A phenylalanine on a strand marks this site on a bacterial SirA-like domain-containing protein, with acidic residues beside it and a helix bearing tyrosine, arginine and lysines nearby. The binder is a nanobody. Every structure here is computed, and every verdict on binding comes from a prediction of the interface, with nothing measured.

Target sequence: MHDASTPVQNLAPDEVFDVRGETCPFPAMYSQRKLKKLPAGRVIEILIDHPPAAEETVPGICAEKNWPYHSVKEDGYWRIKVFKTHP

Starting nanobody: QVQLQESGGGLVQAGGSLRLSCTASGRTFLSGAMGWFRQAPGKEREFVATVNDIAESTDYADSVKGRFTISRDNAKNTVYLQMNSLKPEDTAVYYCAASAGLRITLGGPDNYWGQGTQVTVSS

Computed backbone of the complex, before any changes:
Amino acid sequence: MHDASTPVQNLAPDEVFDVRGETCPFPAMYSQRKLKKLPAGRVIEILIDHPPAAEETVPGICAEKNWPYHSVKEDGYWRIKVFKTHP
Amino acid sequence: QVQLQESGGGLVQAGGSLRLSCTASGRTFLSGAMGWFRQAPGKEREFVATVNDIAESTDYADSVKGRFTISRDNAKNTVYLQMNSLKPEDTAVYYCAASAGLRITLGGPDNYWGQGTQVTVSS
Repeated sequence: MHDASTPVQNLAPDEVFDVRGETCPFPAMYSQRKLKKLPAGRVIEILIDHPPAAEETVPGICAEKNWPYHSVKEDGYWRIKVFKTHP
Repeated sequence: QVQLQESGGGLVQAGGSLRLSCTASGRTFLSGAMGWFRQAPGKEREFVATVNDIAESTDYADSVKGRFTISRDNAKNTVYLQMNSLKPEDTAVYYCAASAGLRITLGGPDNYWGQGTQVTVSS
């Protein structure tokens, strides 16, 4: 479905997962659980207004798993696109 | 793309029980919220119950707590609503709903709805 040669920021997301408004520790915990349950081959966009989850937890998971990701800081939150290329 | 199919509605006398089922079909895995809303004639659609495998939680409208039980079978992509001690006030069309997110919101993006099943509780 998704072209592996396309930069992740240019891929259309298959789903959007919004954890804005959730209090610590739930943004990080829910994002981690969602990424674990997401099928391989999917692109997800996660909306987070909690800085540790947005700047550390989600990027850390992607870096450890070698999943491409792109984070954009909006006004008051981050929009993080993740390509779950493998389990 | 997800399609939701409800079953189990019908006519029952007050004090009786019904069990509603809703099966999600399609190739898209759904992790998030599944639940039930209902709409009685002349009223707005209202929340009944939800189960969420991301938050690992259930929630109920106050009017059904203690009488209704929601459960989910992820292997079958099916959510159930066990409705006990039914009252005439429970008469409504019951809609199955699903979302990839944390909660199901009316008019929200990525929400899926069934066509509804009628539950009629006679006195």

Numbering runs sequentially along each chain and follows no antibody scheme. Each variant carries one mutation in the nanobody and is compared with the template, the best design so far.

At the start, S31 in CDR1 meets target K34 and K37. In CDR2, I54 lies against the phenylalanine, F17, and the target helix, while A55 touches target Y30 and E56 pairs with target R33. In CDR3, A100 contacts target E15 and K34, L102 rests on F17 and its neighbours, and R103 pairs with target E22.

## E56D in CDR2

After E56D, is the nanobody predicted to bind more or less avidly?

Apparently neither, and the template stays. The shorter aspartate keeps the salt bridge to target R33 but stops packing against it. Elsewhere, binder F29 gains contact with target E15, and binder R27 nears the like-charged target R42. Either acid seems to serve.

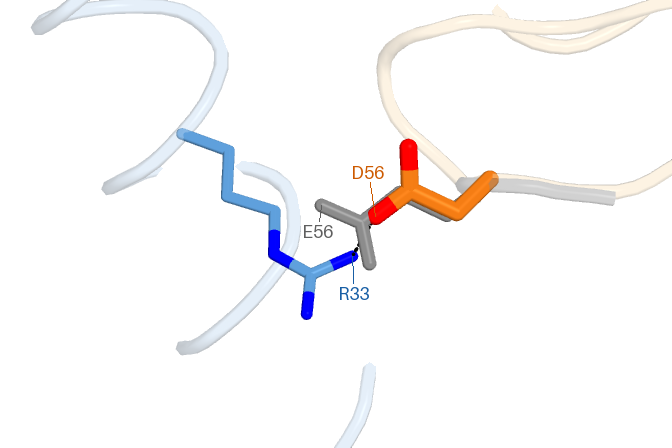
E56D beside target R33, with the old side chain gray, the new one orange and target residues blue. Here and below, any dashes link polar atoms that lie close in one sampled model; a bond that most other predictions lack is treated as absent in the text.

## I54S in CDR2

If I54S were the only difference from the template, would predicted binding remain the same?

No, it would fall sharply. Isoleucine packs against target F17, Y30, R33, K34 and K37, and its backbone hydrogen-bonds to R33. With serine, the complex cannot be placed reliably. A small polar group probably cannot cover these rings and long side-chain stems.

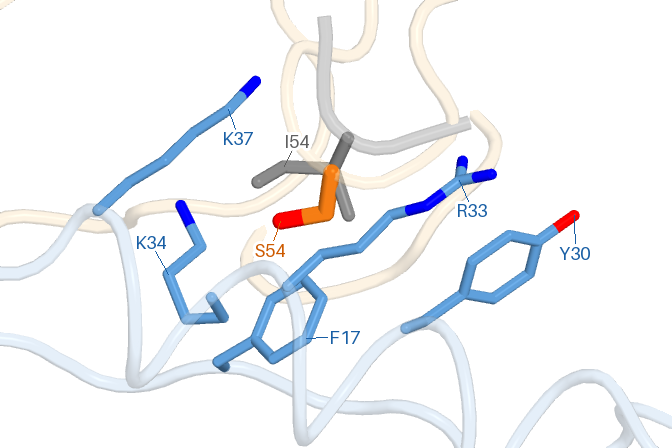
I54S with target F17, Y30, R33, K34 and K37.

## R103S in CDR3

Does R103S cost anything in predicted binding?

Yes, computed binding weakens. Arginine forms a salt bridge with target E22, whereas serine makes no lasting contact. The nanobody also shifts: its T28 and F29 reach target P13 to E15, while its S31 loses K34 and K37 and its I54 loses K37. The missing charge pair is a likely cause.

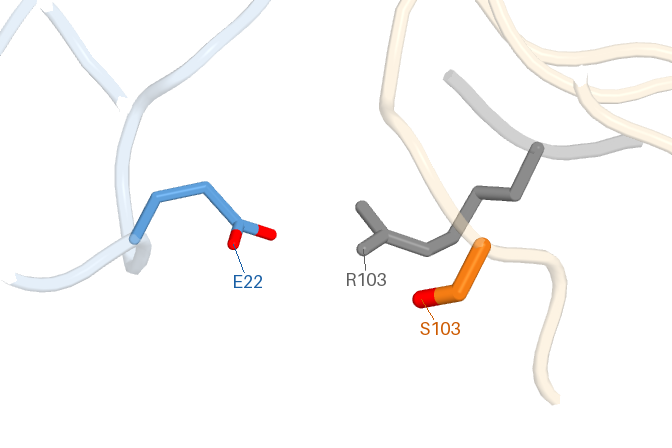
R103S with target E22.

## L102W in CDR3

Is L102W predicted to enhance affinity, reduce it or leave it alone?

It is predicted to reduce it greatly. Leucine nestles among target F17, V19, E22 and Y30, but tryptophan yields no dependable model of the complex. This largely nonpolar hollow may be too small for a double ring.

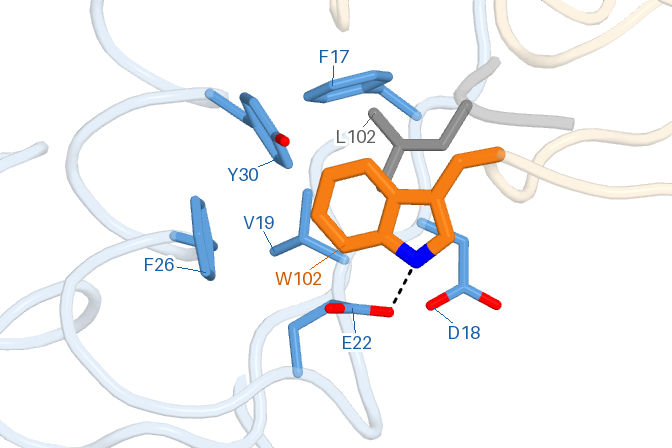
L102W amid target F17, V19, E22 and Y30.

## I54W in CDR2

Would the I54W variant be a stronger or a weaker candidate for binding?

Far weaker, the prediction suggests. Isoleucine's fit between target F17 and the helix gives way to an uncertain placement of the whole nanobody. Since serine also fares badly, the position seems to need the right size as well as nonpolar surface.

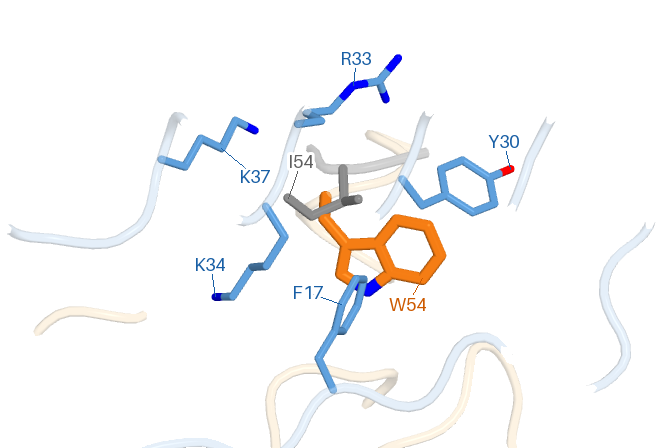
I54W with target F17, Y30, R33, K34 and K37.

## A55L in CDR2

Is the A55L variant predicted to bind less well than the template?

Yes, weaker binding is predicted. Alanine and leucine both pack on target Y30, so the extra bulk finds no new partner. The contacts do not explain the drop.

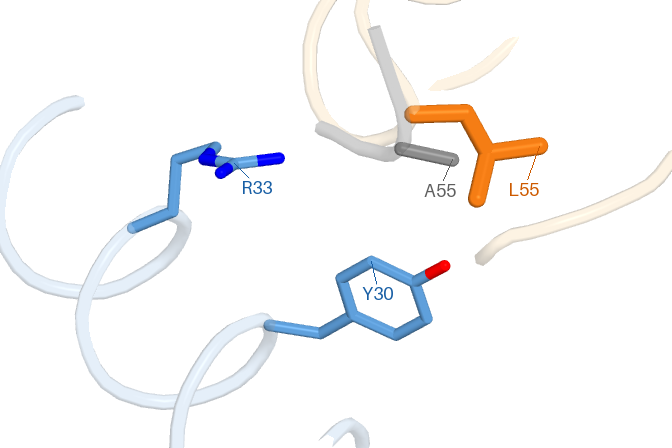
A55L near target Y30 and R33.

## I54Q in CDR2

With I54Q, does the modelled nanobody bind more or less avidly?

Less avidly, it seems. Glutamine keeps the packing on target F17 and the backbone hydrogen bond to R33, but loses the packing along the helix. The nanobody shifts, bringing its T28 and F29 onto target D14 to V16 and loosening the hold of its S31 and E56 on the helix. A polar amide appears to be a poor substitute for isoleucine's branched hydrocarbon.

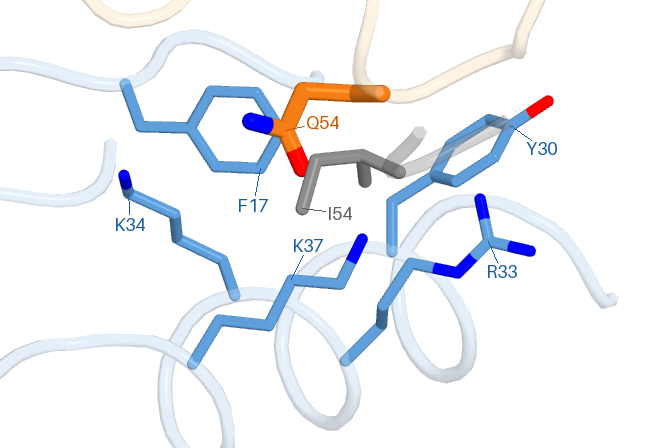
I54Q with target F17, Y30, R33, K34 and K37.

## G101R in CDR3

If G101R alone set a variant apart from the template, would predicted binding stay the same?

No, it would increase, and this variant becomes the template. Glycine only grazes target F17. Arginine packs against target D18 and R20 and forms a salt bridge with D18, which plausibly outweighs the like charge of R20.

The nanobody shifts too. Its T28 packs on target E15 and V16, and its F29 makes a backbone hydrogen bond with D14, while its S31 gives up the hydrogen bond to K34 and contact with K37, and its I54 stops packing on R33. Similar CDR1 contacts arise with R103S and I54Q, so they are unlikely to explain the gain alone.

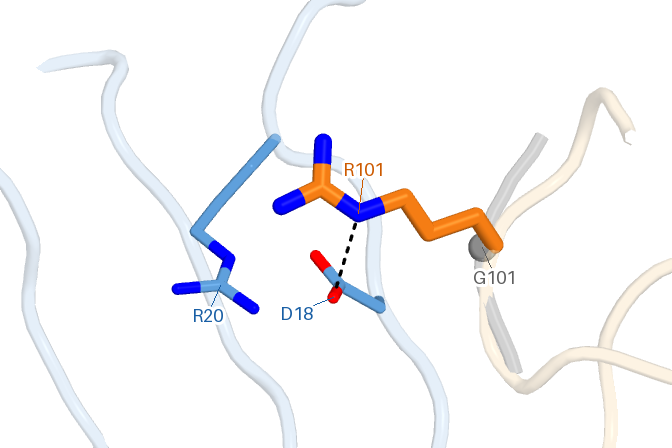
G101R with target D18 and R20, the old binder laid onto the new pose.

## A55L alongside R101

On the template carrying R101, does A55L cost any predicted binding?

Yes, again. Leucine touches only target Y30, as alanine does, and binder S31 loses its packing on target K34. Two backgrounds now favor the smaller residue, perhaps because extra bulk disturbs how the nanobody sits on the helix.

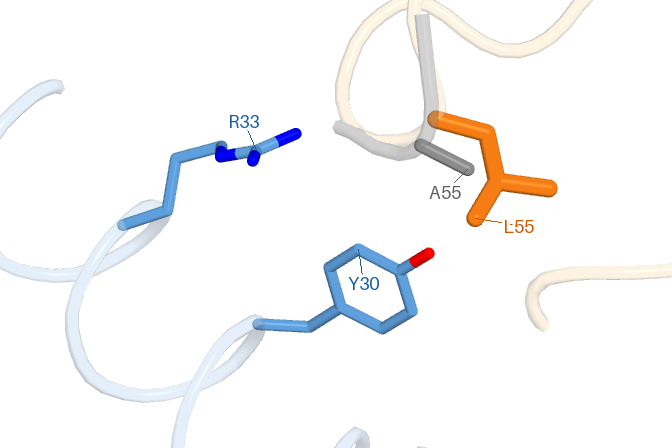
A55L in the R101 background, near target Y30 and R33.

## I104L in CDR3

Which describes the predicted effect of I104L: affinity-enhancing, affinity-reducing or affinity-neutral?

It is modelled as affinity-neutral, so isoleucine stays. Neither residue holds a consistent contact with the target, which probably explains why exchanging these similar side chains matters so little.

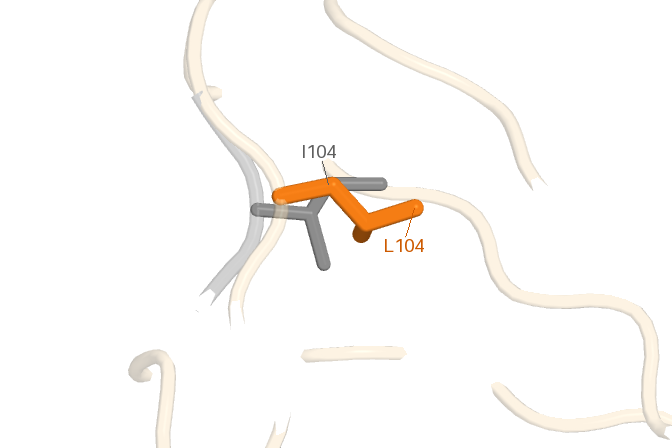
I104L, with no target residue near enough to draw.

## A100S in CDR3

Does A100S make a stronger or a weaker candidate for binding?

Weaker, by prediction. In the current template, alanine packs on target V16 and makes a backbone-to-backbone hydrogen bond with D18. Serine keeps both, so the contacts leave the loss unexplained. One possibility is that its hydroxyl sheds water beside the valine without finding a partner.

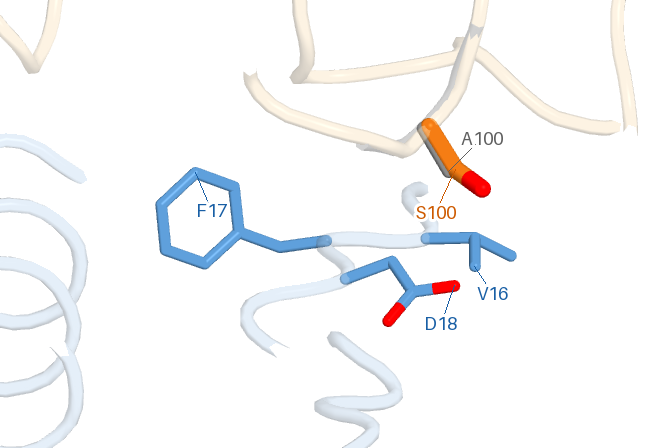
A100S against target V16, F17 and D18.

## T28F in CDR1

Is the T28F variant expected to bind less well than the template?

No, comparable binding is expected, and threonine is kept. Threonine packs on target E15 and V16, and phenylalanine on D14 and V16. The position seems to have room for a ring but to gain nothing from it.

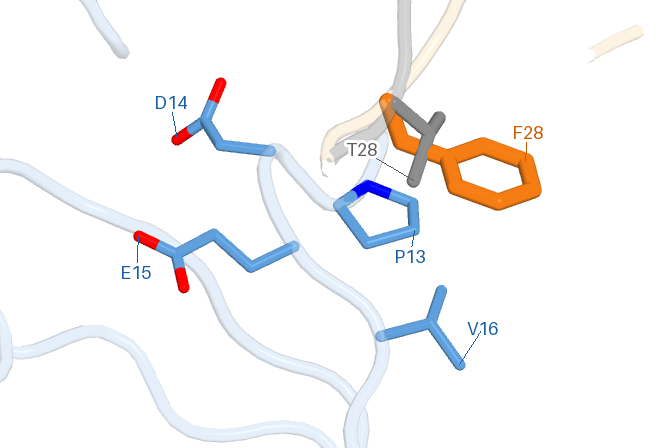
T28F near target P13, D14, E15 and V16.

## S31A in CDR1

After S31A, is binding predicted to be more or less avid?

More avid, and the mutation joins G101R in the template. Serine's side chain hydrogen-bonds to target E15 and to the backbone of V16. Alanine gives up both bonds but keeps the backbone-to-backbone bond with V16 and the packing on F17 and K34. No new contact accounts for the gain, though a methyl group may suit the neighbouring ring better than a hydroxyl does.

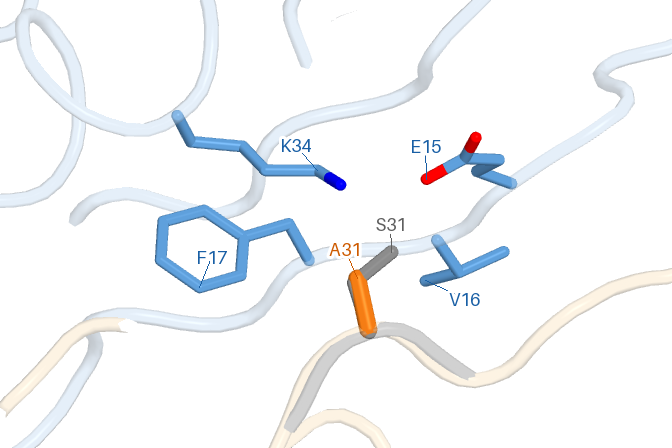
S31A with target E15, V16, F17 and K34.

## L102V in CDR3

Were L102V the only change to the template, would computed binding be unchanged?

No, it would rise, so valine is carried forward. In this template leucine packs on target F17, E22 and Y30. Valine keeps all three, adds V19 and makes a backbone-to-backbone hydrogen bond with D18. Binder I54 also regains packing on target R33, and binder R103 packs on E22. The shorter side chain probably lets the loop settle closer, consistent with the poor showing of tryptophan.

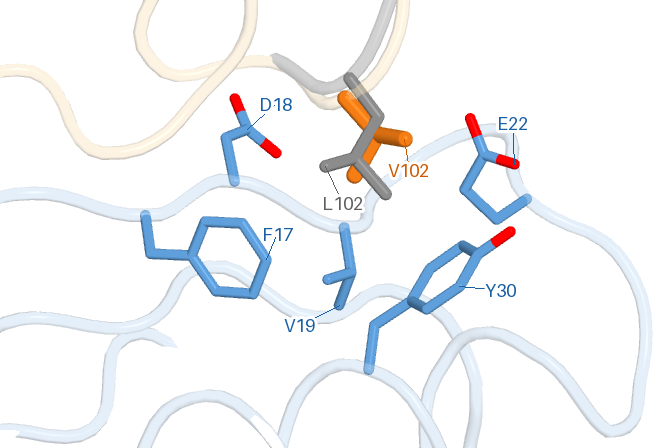
L102V amid target F17, D18, V19, E22 and Y30.

## R101Y in CDR3

Is there a predicted cost to binding from R101Y?

Yes, a large one. Arginine packs on target D18 and R20, pairs with the charge of D18 and hydrogen-bonds to the backbone of R20. With tyrosine, no trustworthy arrangement emerges. A neutral ring cannot make the salt bridge, which may be the reason.

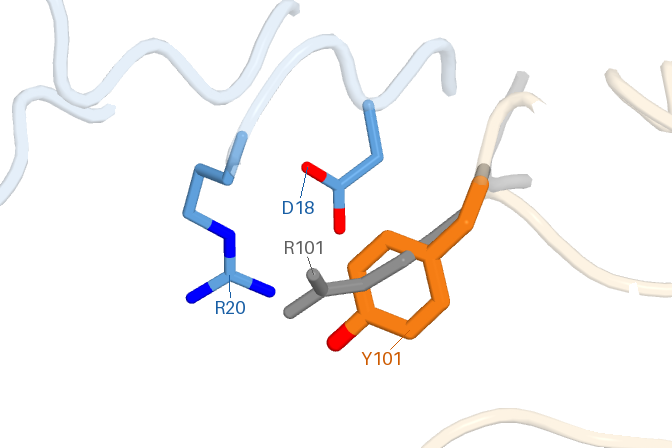
R101Y near target D18 and R20, the variant laid onto the earlier design's pose.

## A31Y in CDR1

Does the prediction class A31Y as enhancing, reducing or neutral for affinity?

Strongly reducing. Alanine's backbone bond to target V16 and its packing on F17 and K34 vanish, and tyrosine merely brushes V16. Binder F29 loses its contacts with target E15 and V16, and binder V102 loses V19. The ring seems to push CDR1 off the strand.

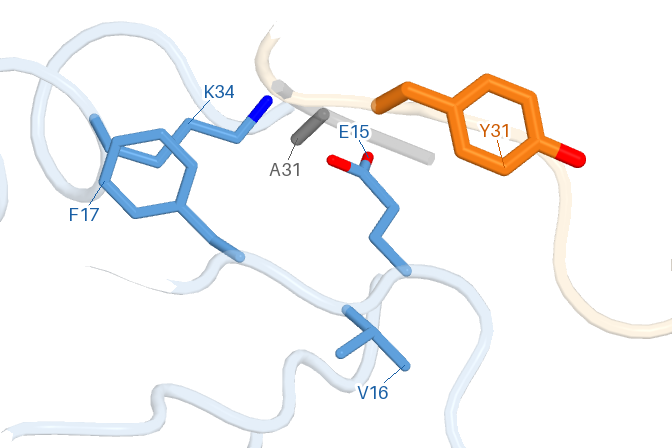
A31Y with target E15, V16, F17 and K34.

## A31I in CDR1

Would the A31I variant be the stronger or the weaker candidate for binding?

Much weaker, as modelled. Isoleucine keeps none of alanine's contacts. Binder T28 leaves target E15 and V16, and binder F29 loses its bond to D14. Instead, binder L30 touches target V16, and binder D110 nears the like-charged target D18. As with tyrosine, size looks like the obstacle.

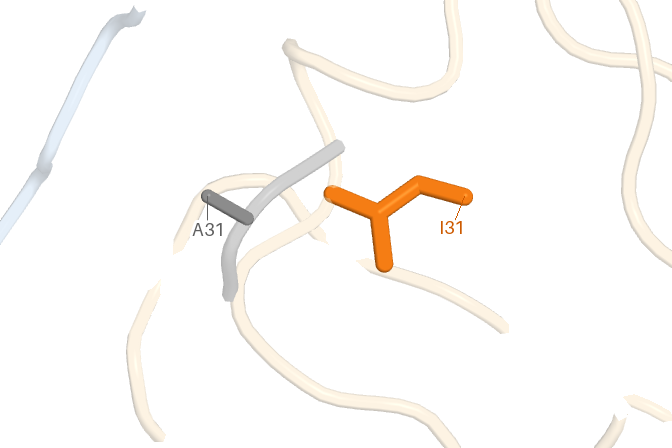
A31I, with the old binder laid onto the new pose and no target residue near enough to draw.

## R101W in CDR3

Is poorer binding expected from R101W than from the template?

Yes, far poorer binding is predicted. Arginine's contacts with target D18 and R20 give way to a complex that cannot be modelled with confidence. Both aromatic replacements fare badly, suggesting that this spot suits a flexible, positive side chain and that bulk is no substitute.

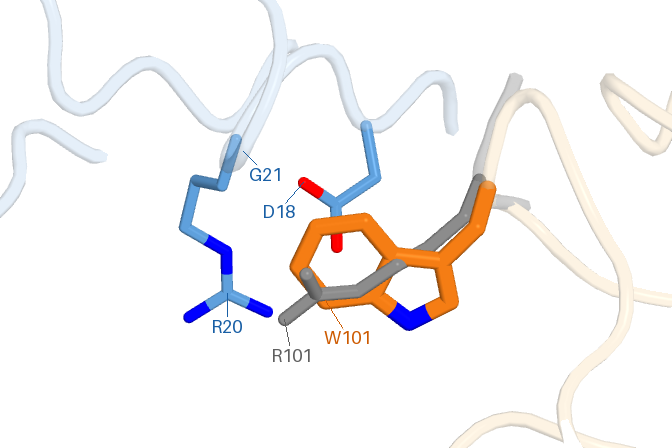
R101W near target D18, R20 and G21, the variant laid onto the earlier design's pose.

## What the predictions favor

Which design comes out best, and what does this target want?

The best is S31A+G101R+L102V, with a confidently modelled interface and predicted binding far better than at the start.

Final nanobody: QVQLQESGGGLVQAGGSLRLSCTASGRTFLAGAMGWFRQAPGKEREFVATVNDIAESTDYADSVKGRFTISRDNAKNTVYLQMNSLKPEDTAVYYCAASARVRITLGGPDNYWGQGTQVTVSS

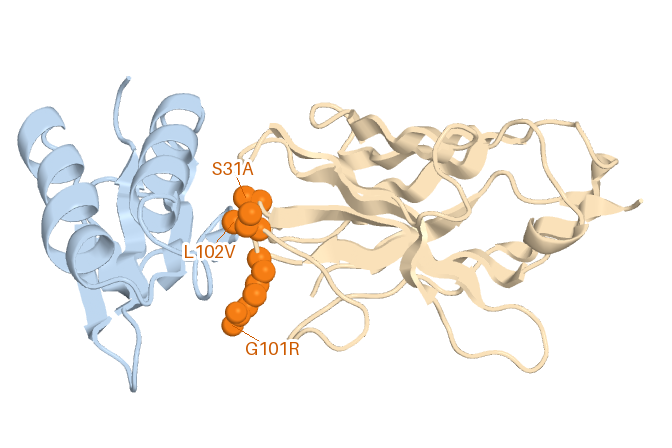
The final complex, with the target pale blue, the binder pale orange and the side chains that differ from the start as orange spheres.

The predictions favor a binder that lies close along the target strand and surrounds F17 with compact nonpolar side chains. Binder F29 and A31 make backbone hydrogen bonds with target D14 and V16, and binder A100 and V102 do so with D18. Alanine is preferred at binder positions 31, 55 and 100, and valine at 102. Isoleucine at 54 spans target F17 and the helix, and outdoes smaller, larger and more polar replacements. Arginines at binder positions 101 and 103 meet the target acids D18 and E22.

Binder positions 28, 56 and 104 tolerate the one substitution tried at each. The predictions disfavor bulk at 31, 55 and 102, aromatic rings at 54 and 101, a hydroxyl at 100, and the loss of either of those arginines.